User: The target is a DUF3006 domain-containing protein: MDGTYTGVVDRIEDGEIAVILLEEDEQVIEQVDIPADRLPEPARTDGGVLSVTLEDSEVVSMEYRPDATRERRESVQEKLDRLSERLSDREE

The starting nanobody, numbered sequentially along its chain, is: QLQLVESGGGLVQAGGSLRLSCTASGSTHRMGWFRQGPGKEREFVAVIGRSGRNIRYVDSVKGRFTISRDNAKNTLYLQMNSLKSEDTAVYYCAAAEYYYARLDYWGKGTRVTVSS

All structures and binding outcomes here come from computation, not experiment.

Does replacing the binder's Y99 with lysine, Y99K, make it a better or a worse binder?

Expert: A far worse one, by prediction. In the binder's CDR3 loop, Y99 lies against target D46 and G47, and its backbone hydrogen-bonds to D10. Lysine yields no reliable pose, suggesting that a positive charge cannot stand in for the ring, even near acidic residues.

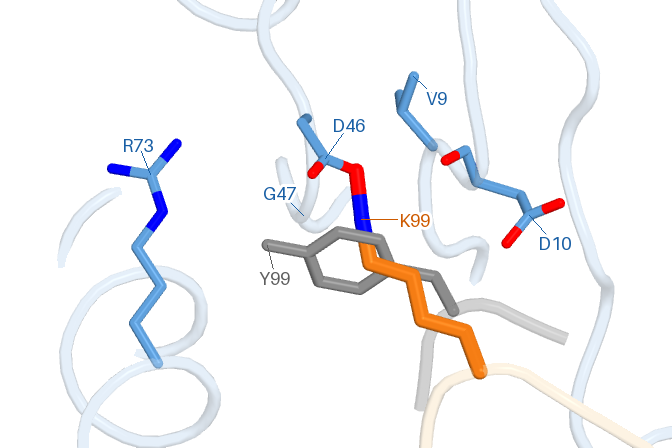
Y99K near target D10, D46 and G47, with the old side chain gray, the new one orange and target residues blue. The close-ups each come from a single predicted structure, whose polar contacts are dashed; the discussion ignores those that don't recur across predictions.

User: Would R102Q disrupt binding?

Expert: No, it enhances predicted binding and becomes the running best. R102, also in CDR3, puts a positive charge near target K79. Neutral glutamine only grazes that lysine, so the gain probably comes from relieving repulsion.

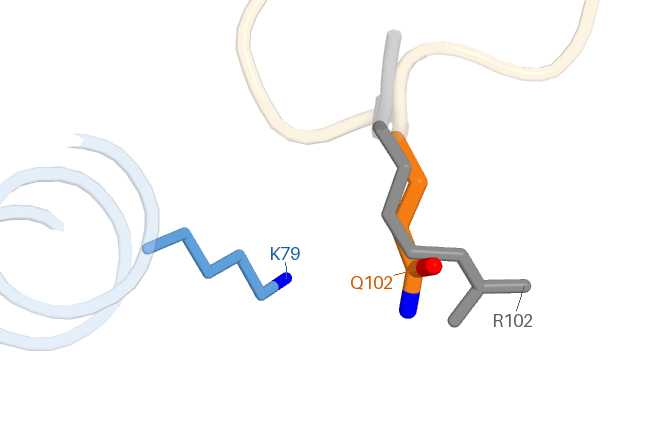
R102Q beside target K79.

User: True or false: Y98K would boost affinity.

Expert: False; predicted affinity falls steeply. Y98 rests on target strand residues D10, L21 and V28, while the lysine design has no dependable placement. This partly hydrophobic patch seems to suit a broad ring better than a flexible, charged chain.

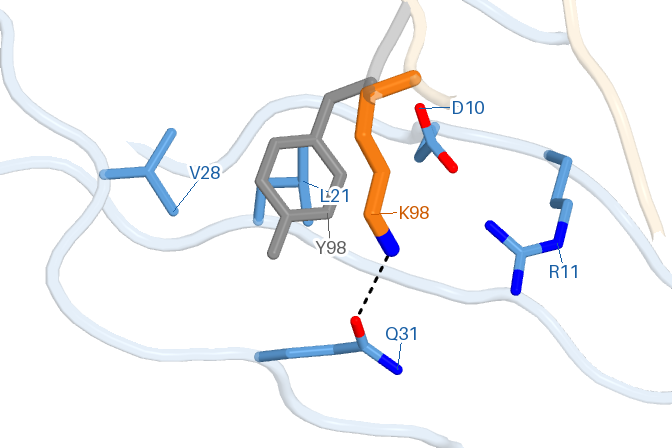
Y98K with target D10, L21 and V28.

User: Is R56L enhancing, neutral or detrimental?

Expert: Neutral in the predictions, so R56 stays. Just past CDR2, leucine gives up a salt bridge to target D81 but meets L80 and S84 on the same helix, and binder F44 gains contact with L87. The new packing may offset the lost charge pair.

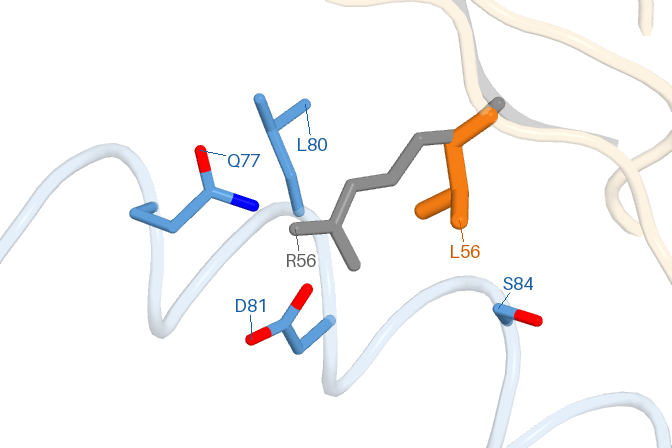
R56L with target L80, D81 and S84.

User: Would H29Y make the binder better?

Expert: Probably not; it looks about level, and H29 is kept. This CDR1 histidine touches target D10 and hydrogen-bonds to its backbone and side chain. Tyrosine bonds to target D46 instead, apparently an even trade.

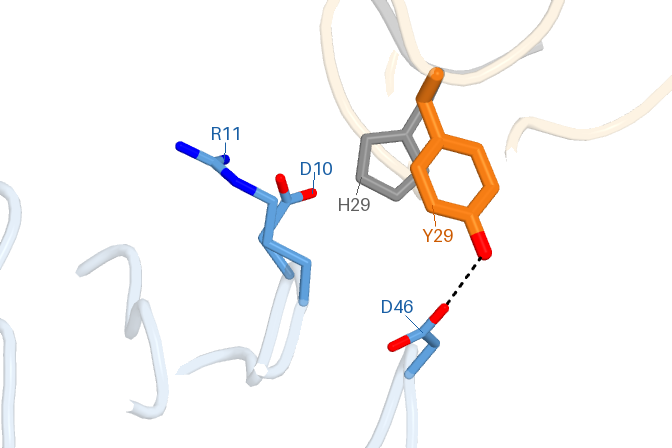
H29Y with target D10 and D46.

User: Does the R30F design bind less well than the running best?

Expert: No, it is predicted to bind better, and F30 is carried forward. In CDR1, arginine contacts target L80, whereas phenylalanine covers both V76 and L80, plausibly a better match for this hydrophobic helix face. Binder H29 also swaps a hydrogen bond from target D10 to D46, binder N54 gains one to Q77, and binder Y100 loses contact with R73.

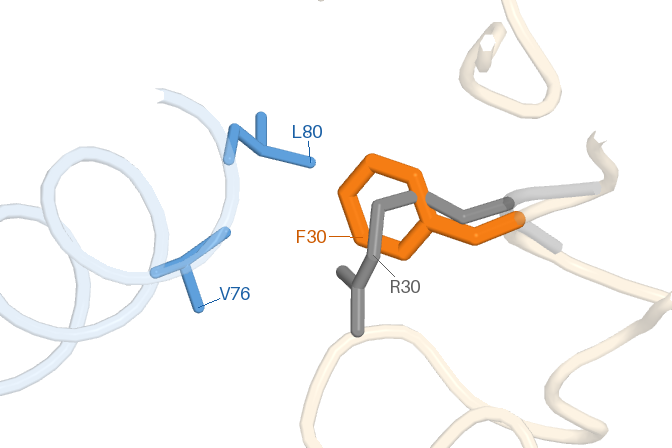
R30F with target V76 and L80.

User: Does Y100I give a better or a worse binder?

Expert: A much worse one, as modelled. Y100 in CDR3 nestles among target V8, G47, R72 and V76 and hydrogen-bonds to the G47 backbone. No convincing pose emerges with isoleucine, which probably lacks the reach and the hydroxyl this site favors.

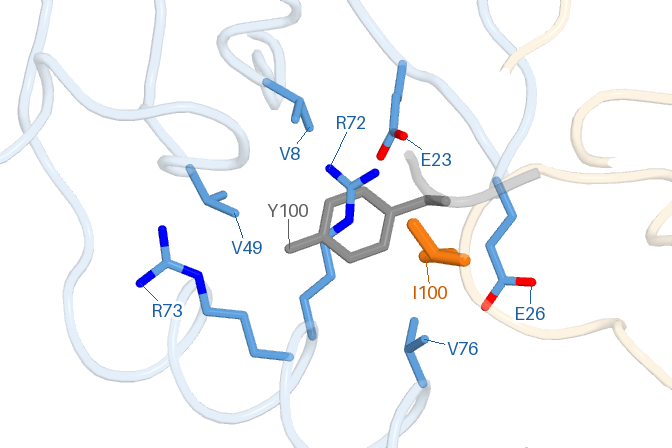
Y100I with target V8, R72 and V76.

User: Would N54Y disrupt binding?

Expert: Yes, predicted binding weakens. N54 in CDR2 hydrogen-bonds to target Q77 and touches L80. Tyrosine keeps the L80 contact but bonds to D46 in a target loop, so the small amide's link to the helix may be the more useful one.

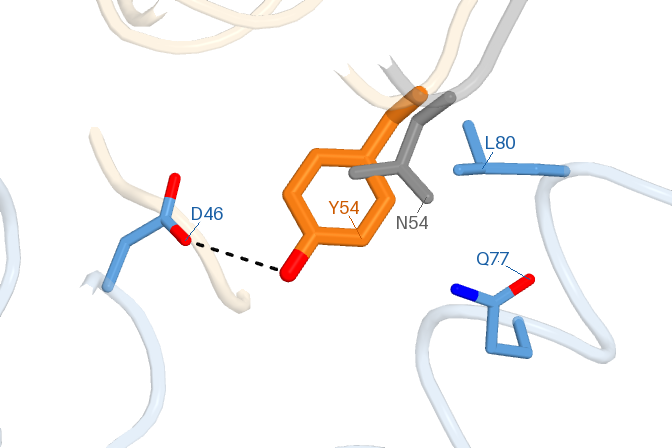
N54Y with target D46, Q77 and L80.

User: True or false: F30Y would raise affinity.

Expert: False; computed affinity goes down. Both rings cover target V76 and L80, although binder H29 no longer rests against D46. The contacts explain little here; the added hydroxyl may be poorly accommodated beside hydrophobic residues.

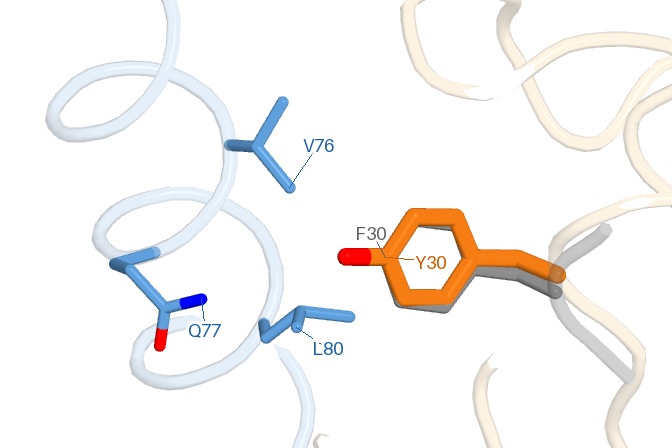
F30Y with target V76, Q77 and L80.

User: How would you classify F30V: enhancing, neutral or detrimental?

Expert: Strongly detrimental, by prediction. With valine, the binder cannot be placed with confidence. The short, branched side chain is probably unable to span target V76 and L80 as phenylalanine does.

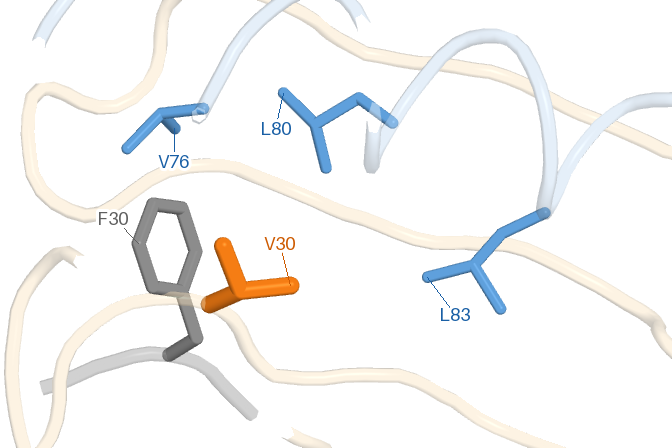
F30V with target V76, L80 and L83.

User: Would R50W improve the binder?

Expert: Probably, yes; it ranks higher and becomes the running best. R50 in CDR2 lies against target R11, bringing two positive charges together. Tryptophan keeps that contact and adds E13, though binder H29 loses its packing against D10. Less repulsion and a broader surface against the strand could both contribute.

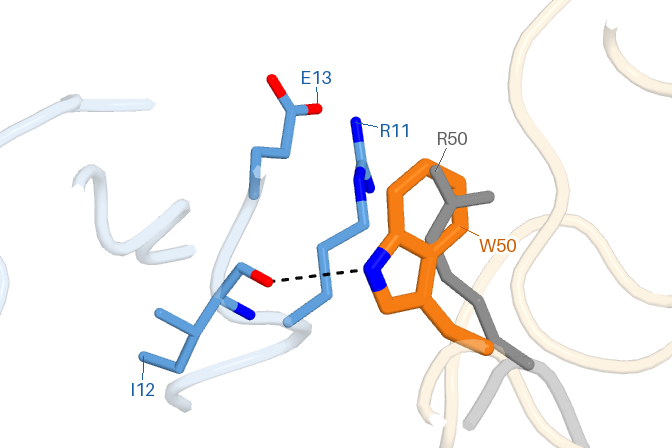
R50W with target R11 and E13.

User: Does the Y99L design bind less well than the running best?

Expert: Yes, less well in the prediction. Leucine retains the backbone hydrogen bond to target D10 and contact with V76, but loses the tyrosine's contacts with D46, G47 and R73. Binder Y98 and Y100 lose V28 and G47 respectively, while binder R53 gains a hydrogen bond to target T45 but nears the like-charged R73. The ring may help seat the whole loop.

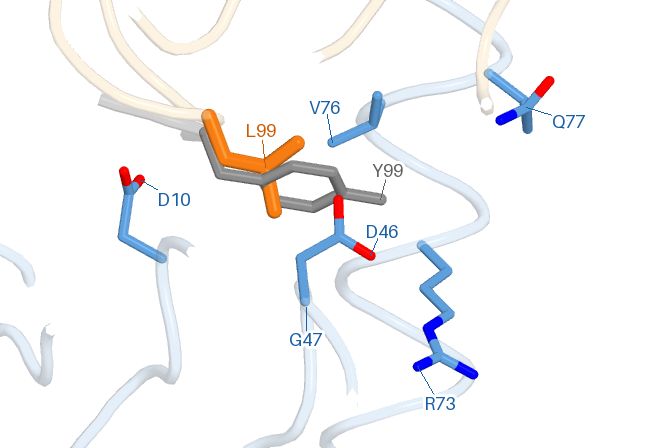
Y99L with target D10, D46, G47, R73 and V76.

User: Is the binder better or worse with F30R, which restores the starting residue?

Expert: It is predicted to be far worse. Arginine only brushes target V76, where phenylalanine covers V76 and L80, and the pose shifts. Some contacts form elsewhere, but the hydrogen bonds from binder H29 to D46 and binder N54 to Q77 disappear. F30 appears to help hold the binder's orientation.

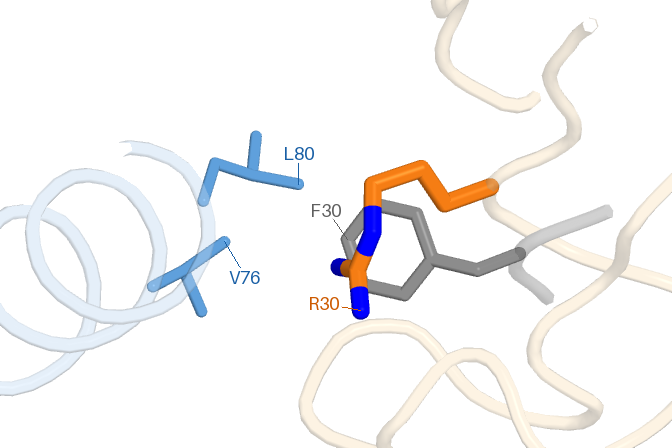
F30R with target V76 and L80.

User: Would E97S disrupt binding?

Expert: Yes, modelled binding suffers badly. E97 in CDR3 only skims target D10, and serine skims D10 and L21, so direct contacts do not explain the loss. The binder moves, however: its Y98 leaves target L21 and V28 for V76, and its Y99 loses D46. E97 may support the loop shape that presents these tyrosines.

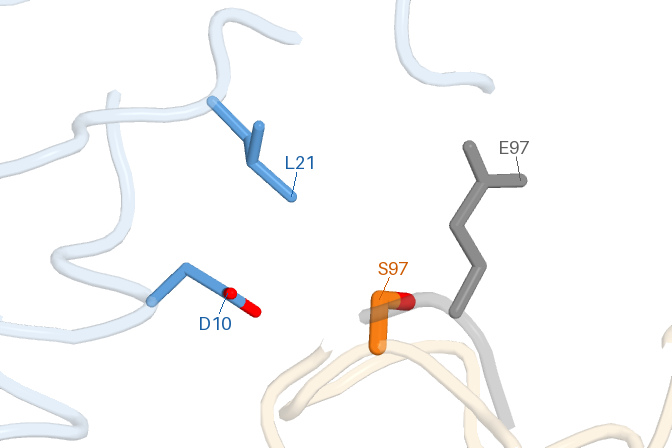
E97S with target D10 and L21.

User: True or false: L103D would boost affinity.

Expert: False; expected affinity stays about level, and L103 remains. This leucine, late in CDR3, hardly reaches target L83, and aspartate makes no consistent target contact. The position seems too peripheral for the replacement to matter much.

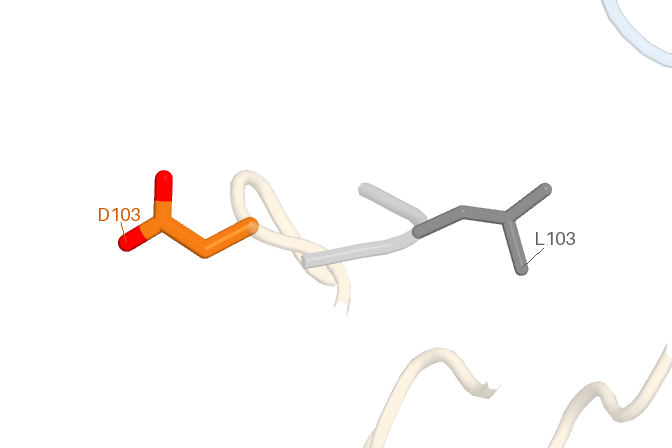
L103D, with the old binder laid onto the new pose and no target residue close enough to draw.

User: Does the Y100H design bind less well than the running best?

Expert: Yes, far less well, by prediction. Histidine leaves the tyrosine's site among target V8, G47, R72 and V76, and its backbone bonds to K79 in a shifted pose. Binder Y98 loses L21 and V28, and binder Y99 loses its bond to D10. A smaller, more polar ring apparently cannot anchor the loop here.

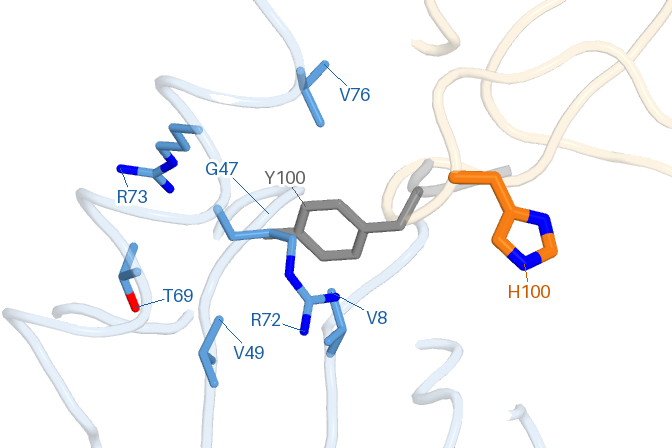
Y100H with target V8, G47, R72 and V76.

User: With W50 now in place, does F30V make a better or a worse binder?

Expert: A far worse one again in the predictions. The ring's contacts with target V76 and L80 give way to no trustworthy pose, so W50 does not appear to compensate for losing F30.

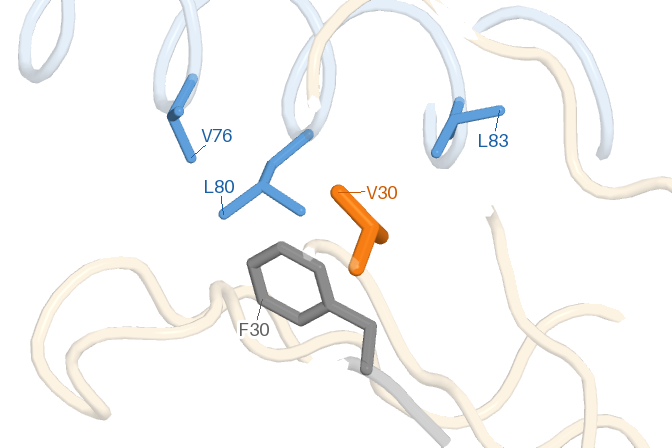
F30V in the W50 design, with target V76, L80 and L83.

User: Which design is best overall?

Expert: R30F+R50W+R102Q ranks far above the start, with moderate confidence in its predicted interface. Its sequence is: QLQLVESGGGLVQAGGSLRLSCTASGSTHFMGWFRQGPGKEREFVAVIGWSGRNIRYVDSVKGRFTISRDNAKNTLYLQMNSLKSEDTAVYYCAAAEYYYAQLDYWGKGTRVTVSS

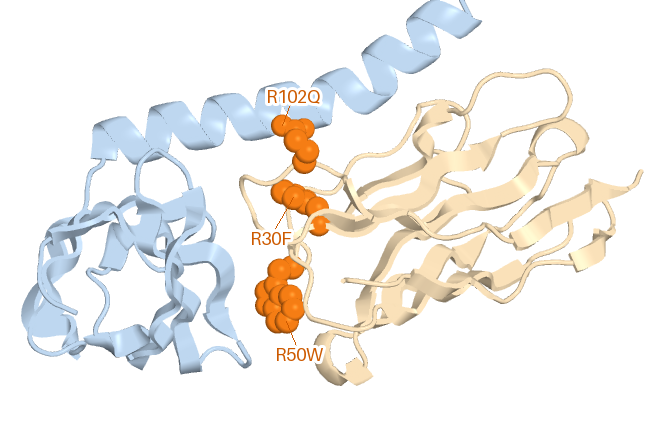
The whole final complex, with the target pale blue, the binder pale orange and the side chains of R30F+R50W+R102Q as orange spheres.

User: What does this target want from a binder?

Expert: The predictions favor an aromatic core built on the CDR3 tyrosines. Y98 covers target D10, L21 and V28, Y99 spans the D46 loop and the helix at R73 and V76, and Y100 fits among V8, G47, R72 and V76. Binder position 30 does best with phenylalanine against target V76 and L80, ahead of tyrosine, valine or arginine.

Around that core, they favor uncharged side chains near the target's positive ones: W50 by R11 and Q102 by K79. They also favor keeping binder N54 for its bond to target Q77, and E97 despite its slight contact. Binder positions 29, 56 and 103 tolerate the replacements tried, without gain.

The changes to avoid are smaller or charged replacements for the core aromatics, an added hydroxyl at position 30, and arginine facing target R11 or K79.